# Shaping an antibody interface for a DUF3081 protein

The target is a DUF3081 family protein from Neptunomonas.

Target sequence: MDHKLDIQTALQAFFKITQHGEKIGDDYVLDGIRANSSIDGYTVTLKDNNVEVSIFFHNKYSVETSSRGHFNQFLDTLSLINKKDYE

Starting antibody Fv, with VH and VL each numbered sequentially: VH: EVQLVQSGAEVKKPGESLKISCKGSGYTFTDYAIGWVRQMPGKGLEWMGVIIPRFDYIRYSPSFQGQVTISADKSISTAYLQWSSLKASDTAMYYCARGNLFELLENLFAKLEVWGKGTTVTVSS VL: QSVLTQPPSASGTPGQRVTISCSGSSSNDIGDYVYWYQQLPGTAPKLFIYRNNERPSGVPDRFSGSKSGTSASLAISGLRSEDEADYYCAAYDSSLNAAVFGTGTKVTVL

The predicted pose of the binder on its target:
């Protein structure tokens, strides 16, 4: 499946989730999105129950999703996180 | 050959303005954060704040909020530290250092992997 | 407010083990991770330990770190004259939404 990701949107959401989210184990969670990074700091991961996105150095990424609909919902959630003002 | 190249030493009088620079080279500037660290003569390191140029995000340590301005120009891969009116107590070495944007917040601010050589600022009457 | 406290100095002879403590206050919101920096005289700091106990490439394995609760430690095994430097811990303080450095420890090789 051809799954296009706006890396700028995803990284901005990642930053907001790590800034405002609840830490649960090694993850940060905000608005149903889990975020973490690799120990070496070259891979970030964003996921919900249906979708997992990994972003690598040099603007590479991978998307694992159960459906296009779940991926579109995931992207909408990231966009909402980016627009929301957190305290 | 990743480098942070800082502007040269400055000798100023109290009340003068100053803007010092930190140019990143050998890497993609917008993939990283730039932190600023002060070291007063004979003293320890003090975290001043951070800029994330990709998001136009700036965070100051509470001790430095309102005392300095941090900025960046993405088109020339340069971060800046700026005073509108210097005080003698601003006499210090100022380092810029690079944090990795792909990090959890704890790493992003505190894990400073690449450092400039510093800019000495001397403020005296 | 919140400070990472280190002893002002530590010393040893070549070959000895030196440890440096780094302590947050009991009310401090230090995150899970402590970082260590070496600053040789007249030079910029260099990252020696990240995420409590990880070493960047190029840092000798005689440097090791640990953390327990709000307290962290840097150990230098097999002390050498080139280890004479200032050492700083650092951490993210969530109550400040900022990084903080420790007070610094001057290591002297006798």
């Amino acid at each position: 499946m051809d799954h296009k990701l706006d890396i700028q949107t995803a990284l901005q959401a990642f930053f907001k989730i790590t800034q405002h989210g609840e830490k649960i184990g090694d993850d940060y969670v905000l608005d149903g999105i889990r975020a973490n990074s690799s120990i070496d700091g070259y891979t970030v991961t964003l996921k919900d129950n249906n979708v997992e996105v990994s972003i690598f150095f040099h603007n590479k990424y991978s998307v694992e999703t159960s459906s296009r609909g779940h991926f579109n919902q995931f992207l909408d959630t990231l966009s909402l996180i980016n627009k929301k003002d957190y305290e | 050959e990743v480098q942070l190249v800082q502007s040269g030493a400055e000798v100023k009088k109290p009340g003068e303005s100053l803007k010092i620079s930190c140019k990143g080279s050998g890497y993609t500037f917008t993939d990283y954060a730039i932190g600023w660290v002060r070291q007063m003569p004979g003293k320890g390191l003090e975290w001043m704040g951070v800029i994330i140029p990709r998001f136009d995000y700036i965070r100051y340590s509470p001790s430095f909020q309102g005392q300095v301005t941090i900025s960046a120009d993405k088109s020339i891969s340069t971060a800046y530290l700026q005073w509108s009116s210097l005080k003698a107590s601003d006499t210090a070495m100022y380092y810029c250092a690079r944090g990795n944007l792909f990090e959890l917040l704890e790493n992003l601010f505190a894990k400073l992997e690449v450092w400039g050589k510093g800019t000495t600022v001397t403020v005296s009457s | 407010q919140s400070v990472l406290t280190q002893p002002p100095s530590a010393s040893g002879t070549p070959g000895q083990r030196v440890t440096i403590s780094c302590s947050g206050s009991s009310s401090n919101d230090i995150g899970d991770y402590v970082y260590w920096y070496q600053q040789l005289p007249g030079t910029a700091p260099k990252l020696f330990i990240y995420r409590n106990n990880e070493r960047p490439s190029g840092v000798p394995d005689r440097f090791s770190g640990s953390k327990s609760g709000t307290s962290a430690s840097l150990a230098i095994s097999g002390l050498r004259s080139e280890d004479e430097a200032d050492y700083y811990c650092a951490a993210y303080d969530s109550s400040l939404n900022a990084a903080v450095f420790g007070t610094g420890t001057k290591v002297t090789v006798l």

All structures and binding effects described here are predicted by computation, and none has been measured.

## CDR-H3, CDR-H2 and the target's helical face

The first step changes VH Leu101 to Thr, in CDR-H3, and is predicted to be harmless. Leucine only grazes the target's Phe14, as does threonine, so there seems to be little to lose. Next door, the backbone of VH Phe102 gains a hydrogen bond to the target's Ser37, without a net benefit. The starting design remains the template, the best design so far, on which the next change is made.

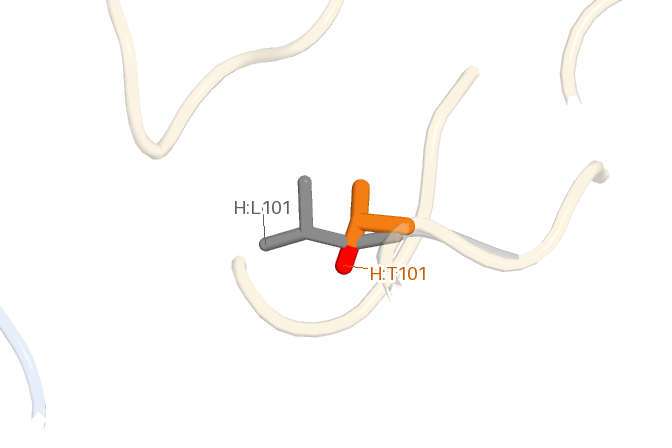
VH Leu101 to Thr, with no target residue near enough to draw; close-ups show the old side chain in gray, the new one in orange and target residues in blue. Throughout, dashed lines are the polar contacts of just the one model drawn; only those that persist from model to model count as bonds in the text.

Changing VH Phe55 to Asn, in CDR-H2, is predicted to be very harmful. The phenylalanine ring lies against Leu11, Gln12 and Phe15 on a target helix, while the asparagine variant cannot be placed on the target with confidence. A small polar amide is probably a poor cover for this largely oily surface. Phe55 stays.

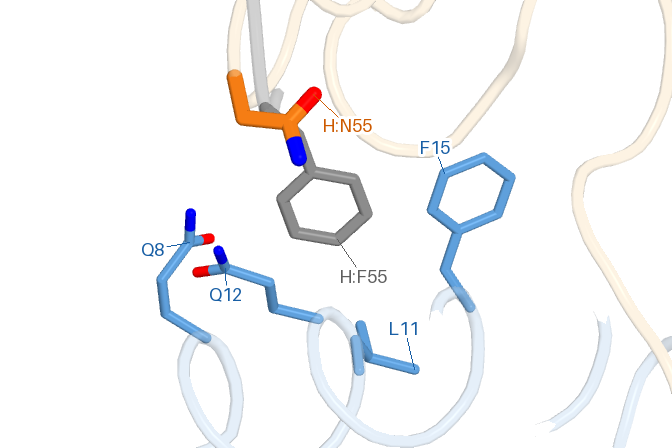
VH Phe55 to Asn, overlaid on the earlier design's pose, beside the target's Gln8, Leu11, Gln12 and Phe15.

Next come two changes together, VH Arg54 to Leu in CDR-H2 and VH Leu104 to Pro in CDR-H3, and the design is predicted to bind much more tightly. Leu54 gives up arginine's hydrogen bond to the target's Gln8 but still rests against Gln8 and Leu11, now without a charge. At VH 104, leucine touched the target's Phe14, Tyr28 and Asn36, whereas proline meets Thr18, Tyr28 and Ser37 and may also stiffen the loop.

The wider interface shifts too. VH Asp31 reaches the target's Phe57 and the backbone of His58, and the VH Phe102 backbone bonds to the target's Ser37. VH Phe55 lets go of the target's Leu11, and VL Arg51 and Glu54 leave its Ile39. This step cannot divide the credit between the changes, and both enter the template.

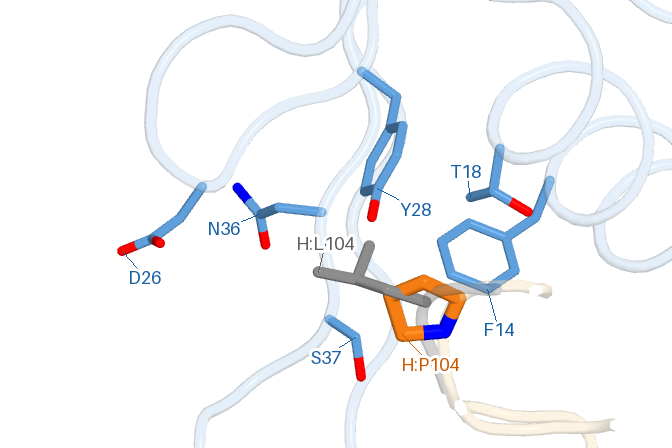
VH Leu104 to Pro among the target's Phe14, Thr18, Tyr28, Asn36 and Ser37.

With VH Phe102 changed to Asn, the antibody is predicted to bind far more weakly. This CDR-H3 ring nestles between the target's helical Leu11 and its strand residues Thr43, Val44, Ile55, Phe56 and Phe57. Asparagine has neither the size nor the nonpolar surface to fill such a pocket, which likely explains why no reliable complex emerges. The template keeps Phe102.

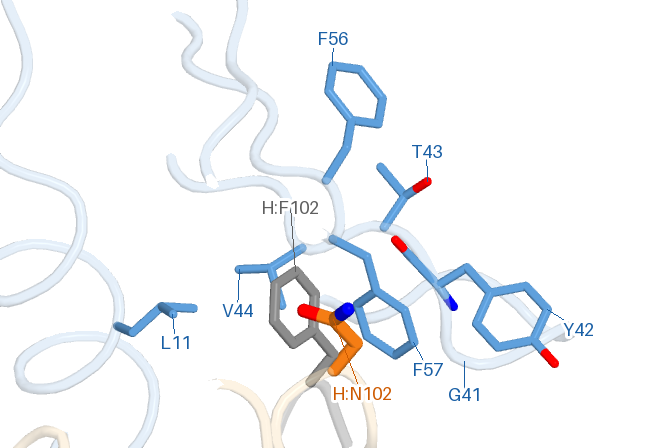
VH Phe102 to Asn, overlaid on the earlier design's pose, with the target's Leu11, Thr43, Val44, Phe56 and Phe57.

VH Leu101 to Ile is predicted to be helpful. Both side chains only brush the target's Leu11 and Phe14, so the contacts do not explain the gain. Isoleucine branches closer to the backbone and might steady the loop, though threonine branches there too and made no difference on the starting design. Ile101 is carried forward.

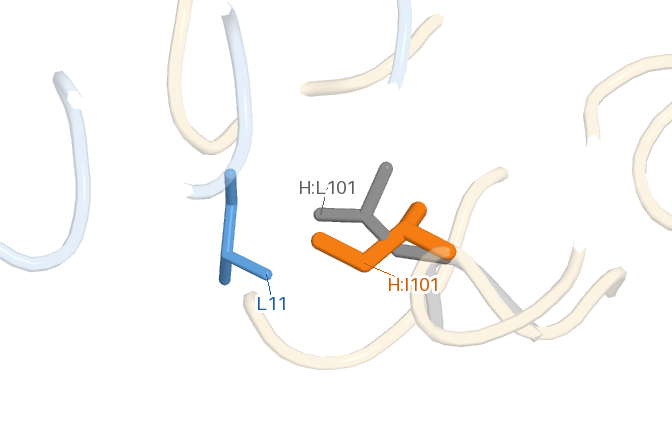
VH Leu101 to Ile near the target's Leu11.

Further along CDR-H3, changing VH Leu108 to Phe gives a design predicted to bind more tightly. Either residue touches the target's Phe15, but a ring plausibly offers that aromatic partner a broader surface. Nearby, VH Leu105 trades a backbone hydrogen bond to the target's Thr18 for packing against it, and VH Pro104 loses touch with the target's Ser37. Phe108 joins the template.

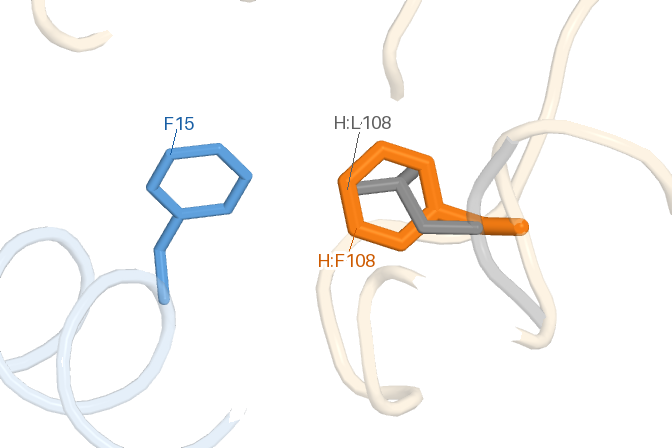
VH Leu108 to Phe next to the target's Phe15.

## Around the target's Phe15 and Lys23

The next step pairs VH Ile52 to Trp, in CDR-H2, with VH Glu106 to Trp, in CDR-H3, and is predicted to be severely harmful. In the template, Ile52 leans on the target's Phe15, while Glu106 forms a salt bridge with its Lys23 and a hydrogen bond with its Tyr28. The variant has no dependable binding position. Crowding around Phe15 or loss of the charge pair could each be responsible, and neither change is kept.

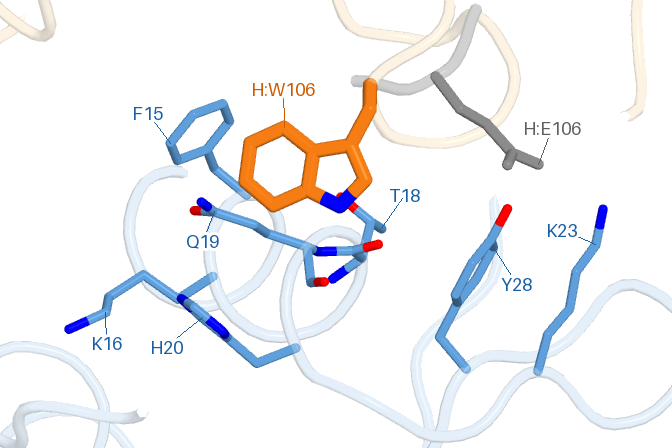
VH Glu106 to Trp, overlaid on the earlier design's pose, near the target's Thr18, Gln19, Lys23 and Tyr28.

VH Leu54 to Ile is predicted to be harmless. Isoleucine keeps the contact with the target's Gln8 and drops the one with Leu11, which VH Phe55 picks up. The neighbor seems to compensate, so either of these similarly sized aliphatic residues can serve. With nothing gained, the template retains leucine.

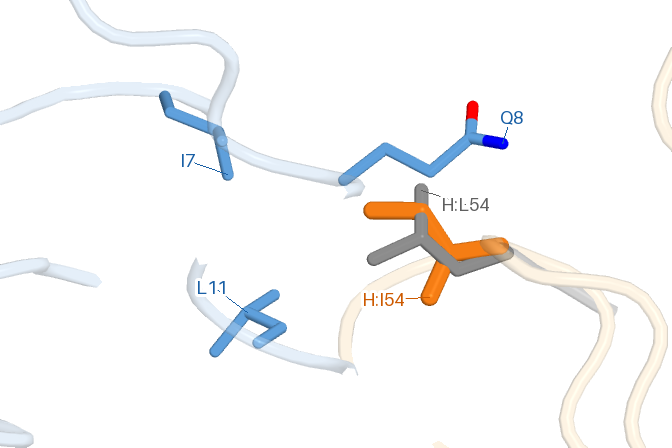
VH Leu54 to Ile beside the target's Ile7, Gln8 and Leu11.

## The target's strands and loops

In CDR-H1, VH Tyr32 to Thr is predicted to leave binding about the same. Tyrosine rests against the target's Phe57, and the shorter threonine makes no consistent contact. This interaction appears dispensable, perhaps because VH Asp31, Asn100 and Phe102 also touch that target ring in the template. Tyr32 remains.

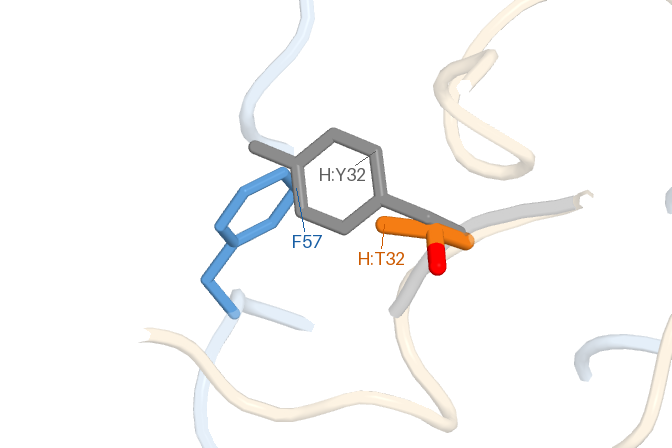
VH Tyr32 to Thr next to the target's Phe57.

Turning VH Glu103 to Phe, in CDR-H3, is predicted to be very harmful. Glutamate only skims the target's Phe14, Ser37 and Gly41, whereas phenylalanine presses against Asp40 and Gly41. VH Phe102 also gains contact with the target's Tyr42, and VL Tyr33 a hydrogen bond to its Lys23. These additions do not account for the loss, though a bulky nonpolar ring may be ill suited to a spot beside an aspartate. The change is dropped.

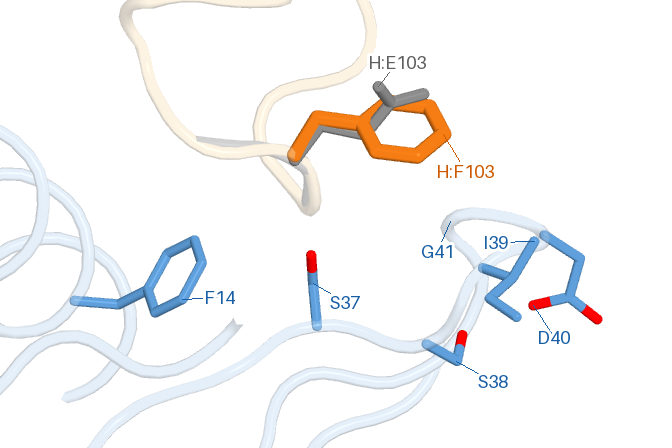
VH Glu103 to Phe with the target's Phe14, Ser37, Asp40 and Gly41.

## Along the helix, from the target's Gln8 to Gln19

A design combining VH Leu54 to Trp with VH Leu105 to Asp, in CDR-H3, is predicted to bind much more weakly. In the template, Leu54 covers the target's Gln8 and Leu11, and Leu105 lies across its Phe15, Thr18 and Gln19. The variant's placement is uncertain. Tryptophan may be too large, and aspartate would bring a charge against the Phe15 ring, but their effects cannot be separated. Both leucines stay.

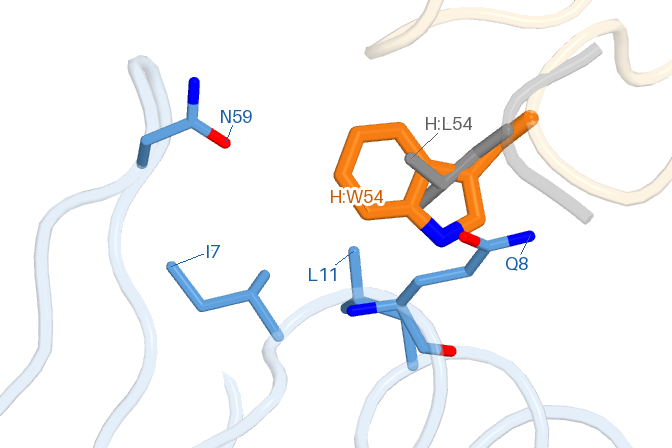
VH Leu54 to Trp near the target's Ile7, Gln8, Leu11 and Asn59.

Changing VH Leu54 to Arg restores the starting residue and is predicted to be strongly harmful. Arginine still contacts the target's Gln8 and Leu11, and adds hydrogen bonding to Gln8, including a backbone interaction. VH Phe55, however, shifts from the target's Gln8 to Leu11, and VH Thr28 and Asp31 lose their hydrogen bonds to its His58. The long charged side chain seems to win local bonds at the expense of the wider fit. This single change suggests that Leu54 contributed to the earlier gain alongside Pro104, and leucine is retained.

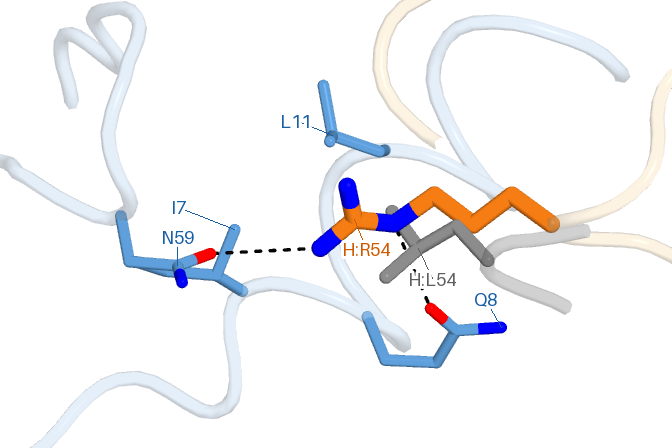
VH Leu54 to Arg beside the target's Ile7, Gln8, Leu11 and Asn59.

With VH Leu54 changed to Phe, the antibody is predicted to bind more weakly. The ring keeps the target's Gln8 and Leu11, reaches Ile7 and comes with a backbone hydrogen bond to Gln8, so lost contacts are not the explanation. Taken together, the variants here suggest a preference for a medium-sized aliphatic side chain over a larger one, even a hydrophobic one. The template is unchanged.

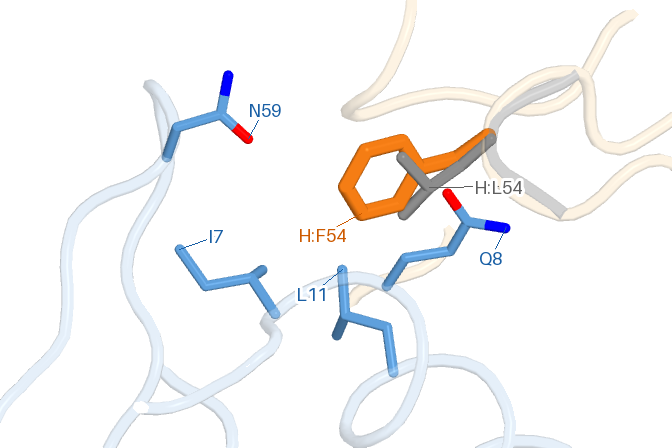
VH Leu54 to Phe against the target's Ile7, Gln8 and Leu11.

## The pocket and the neighboring helix surface

Making VH Tyr57 to Ile, in CDR-H2, together with VH Phe102 to Val is predicted to be highly harmful. Tyr57 normally meets the target's Phe15, and Phe102 fills the pocket between the target's helix and strands. With both rings gone, no convincing complex is found. Valine is hydrophobic but may be too short for the pocket, although the paired change leaves the cause open. Neither is adopted.

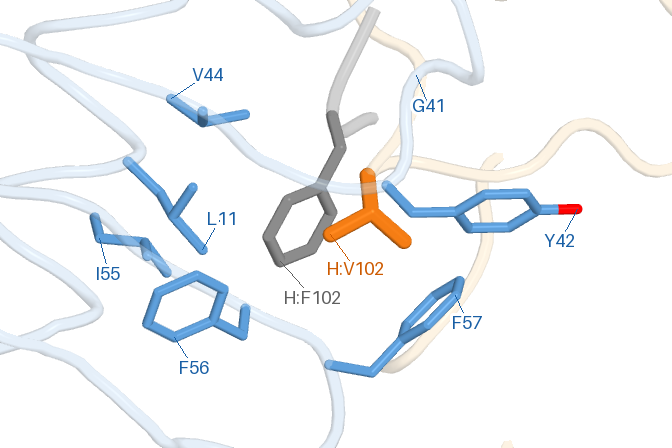
VH Phe102 to Val among the target's Leu11, Val44, Ile55, Phe56 and Phe57.

On its own, VH Phe102 to Gly gives a design predicted to bind far more weakly. The backbone hydrogen bond to the target's Ser37 survives, but all the ring's packing disappears. VH Tyr32 and Asn100 now touch the target's Tyr42, and VH Glu103 its Gly41, while the CDR-H1 bonds to the target's His58 and the VH Phe55 contact with its Gln8 are lost. The backbone bond apparently cannot make up for an empty pocket, and Phe102 stays.

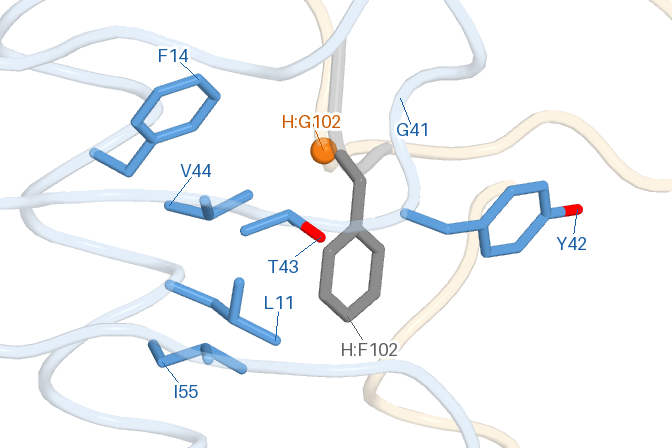
VH Phe102 to Gly with the target's Leu11, Phe14, Thr43, Val44 and Ile55.

VH Phe55 to Ser is predicted to do great harm. In the current template the ring spans the target's Gln8, Gln12 and Phe15, and with serine the antibody finds no well-defined position. As with asparagine, a small polar group probably leaves too much of the helix uncovered. The change is discarded.

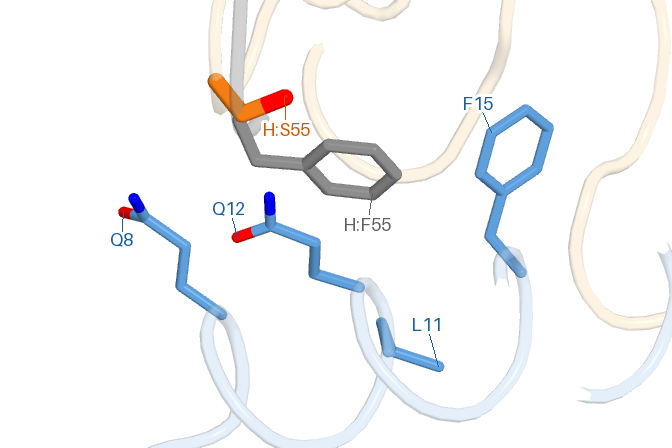
VH Phe55 to Ser, overlaid on the earlier design's pose, near the target's Gln8, Leu11, Gln12 and Phe15.

When VH Phe55 to Thr is combined with VH Ile101 to Met, the design is predicted to bind much more weakly. Phe55 had covered the target's Gln8, Gln12 and Phe15, while Ile101 only brushed its Leu11 and Phe14. Again the complex cannot be modelled confidently. The result fits the other small polar replacements at VH 55, though methionine may contribute. The template keeps both its residues.

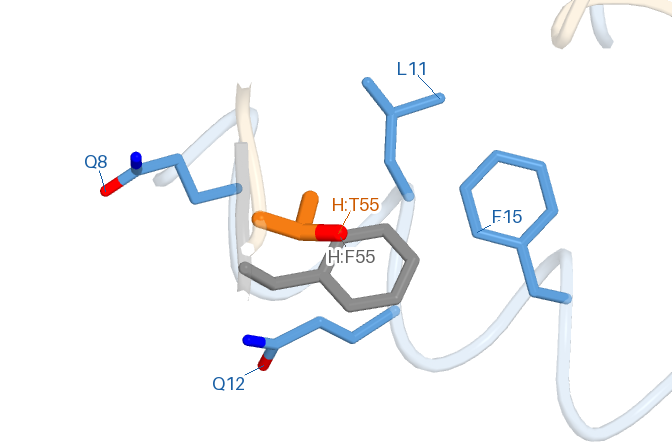
VH Phe55 to Thr beside the target's Gln8, Leu11, Gln12 and Phe15.

## The whole interface

The best design is the template reached at the sixth step, carrying VH Arg54 to Leu, Leu101 to Ile, Leu104 to Pro and Leu108 to Phe. It is predicted to bind much more tightly than the starting antibody, with a confidently modelled interface.

Final sequence: VH: EVQLVQSGAEVKKPGESLKISCKGSGYTFTDYAIGWVRQMPGKGLEWMGVIIPLFDYIRYSPSFQGQVTISADKSISTAYLQWSSLKASDTAMYYCARGNIFEPLENFFAKLEVWGKGTTVTVSS VL: QSVLTQPPSASGTPGQRVTISCSGSSSNDIGDYVYWYQQLPGTAPKLFIYRNNERPSGVPDRFSGSKSGTSASLAISGLRSEDEADYYCAAYDSSLNAAVFGTGTKVTVL

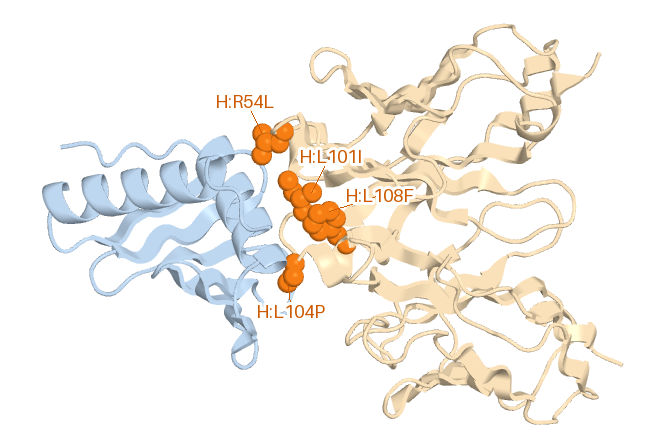
The final complex, with the target in pale blue, the antibody in pale orange and side chains that differ from the start as orange spheres.

For this target, the predictions favor a large hydrophobic ring at VH 102, filling the pocket lined by the target's Leu11, Val44, Ile55, Phe56 and Phe57, and another at VH 55, lying along the helix. Around the target's Phe15, they prefer phenylalanine to leucine at VH 108. VH Ile52, Tyr57 and Leu105 complete that nonpolar cluster, though each was changed only as part of a pair.

The predictions also favor leucine or isoleucine at VH 54 and isoleucine at VH 101. Pro104 belongs to the best design, but its own contribution is unresolved. At the edges, that design pairs the acidic VH Glu106 and VL Asp32 with the target's Lys23, and hydrogen bonds VH Thr28 and Asp31 to its His58. The ring of VH Tyr32 appears optional.

The choices predicted to weaken binding are small or polar side chains at VH 55 and 102, arginine or an aromatic ring at VH 54, and phenylalanine at VH 103. Several of these add contacts, so the predictions favor a side chain that matches its site in size and character over one that simply touches more of the target.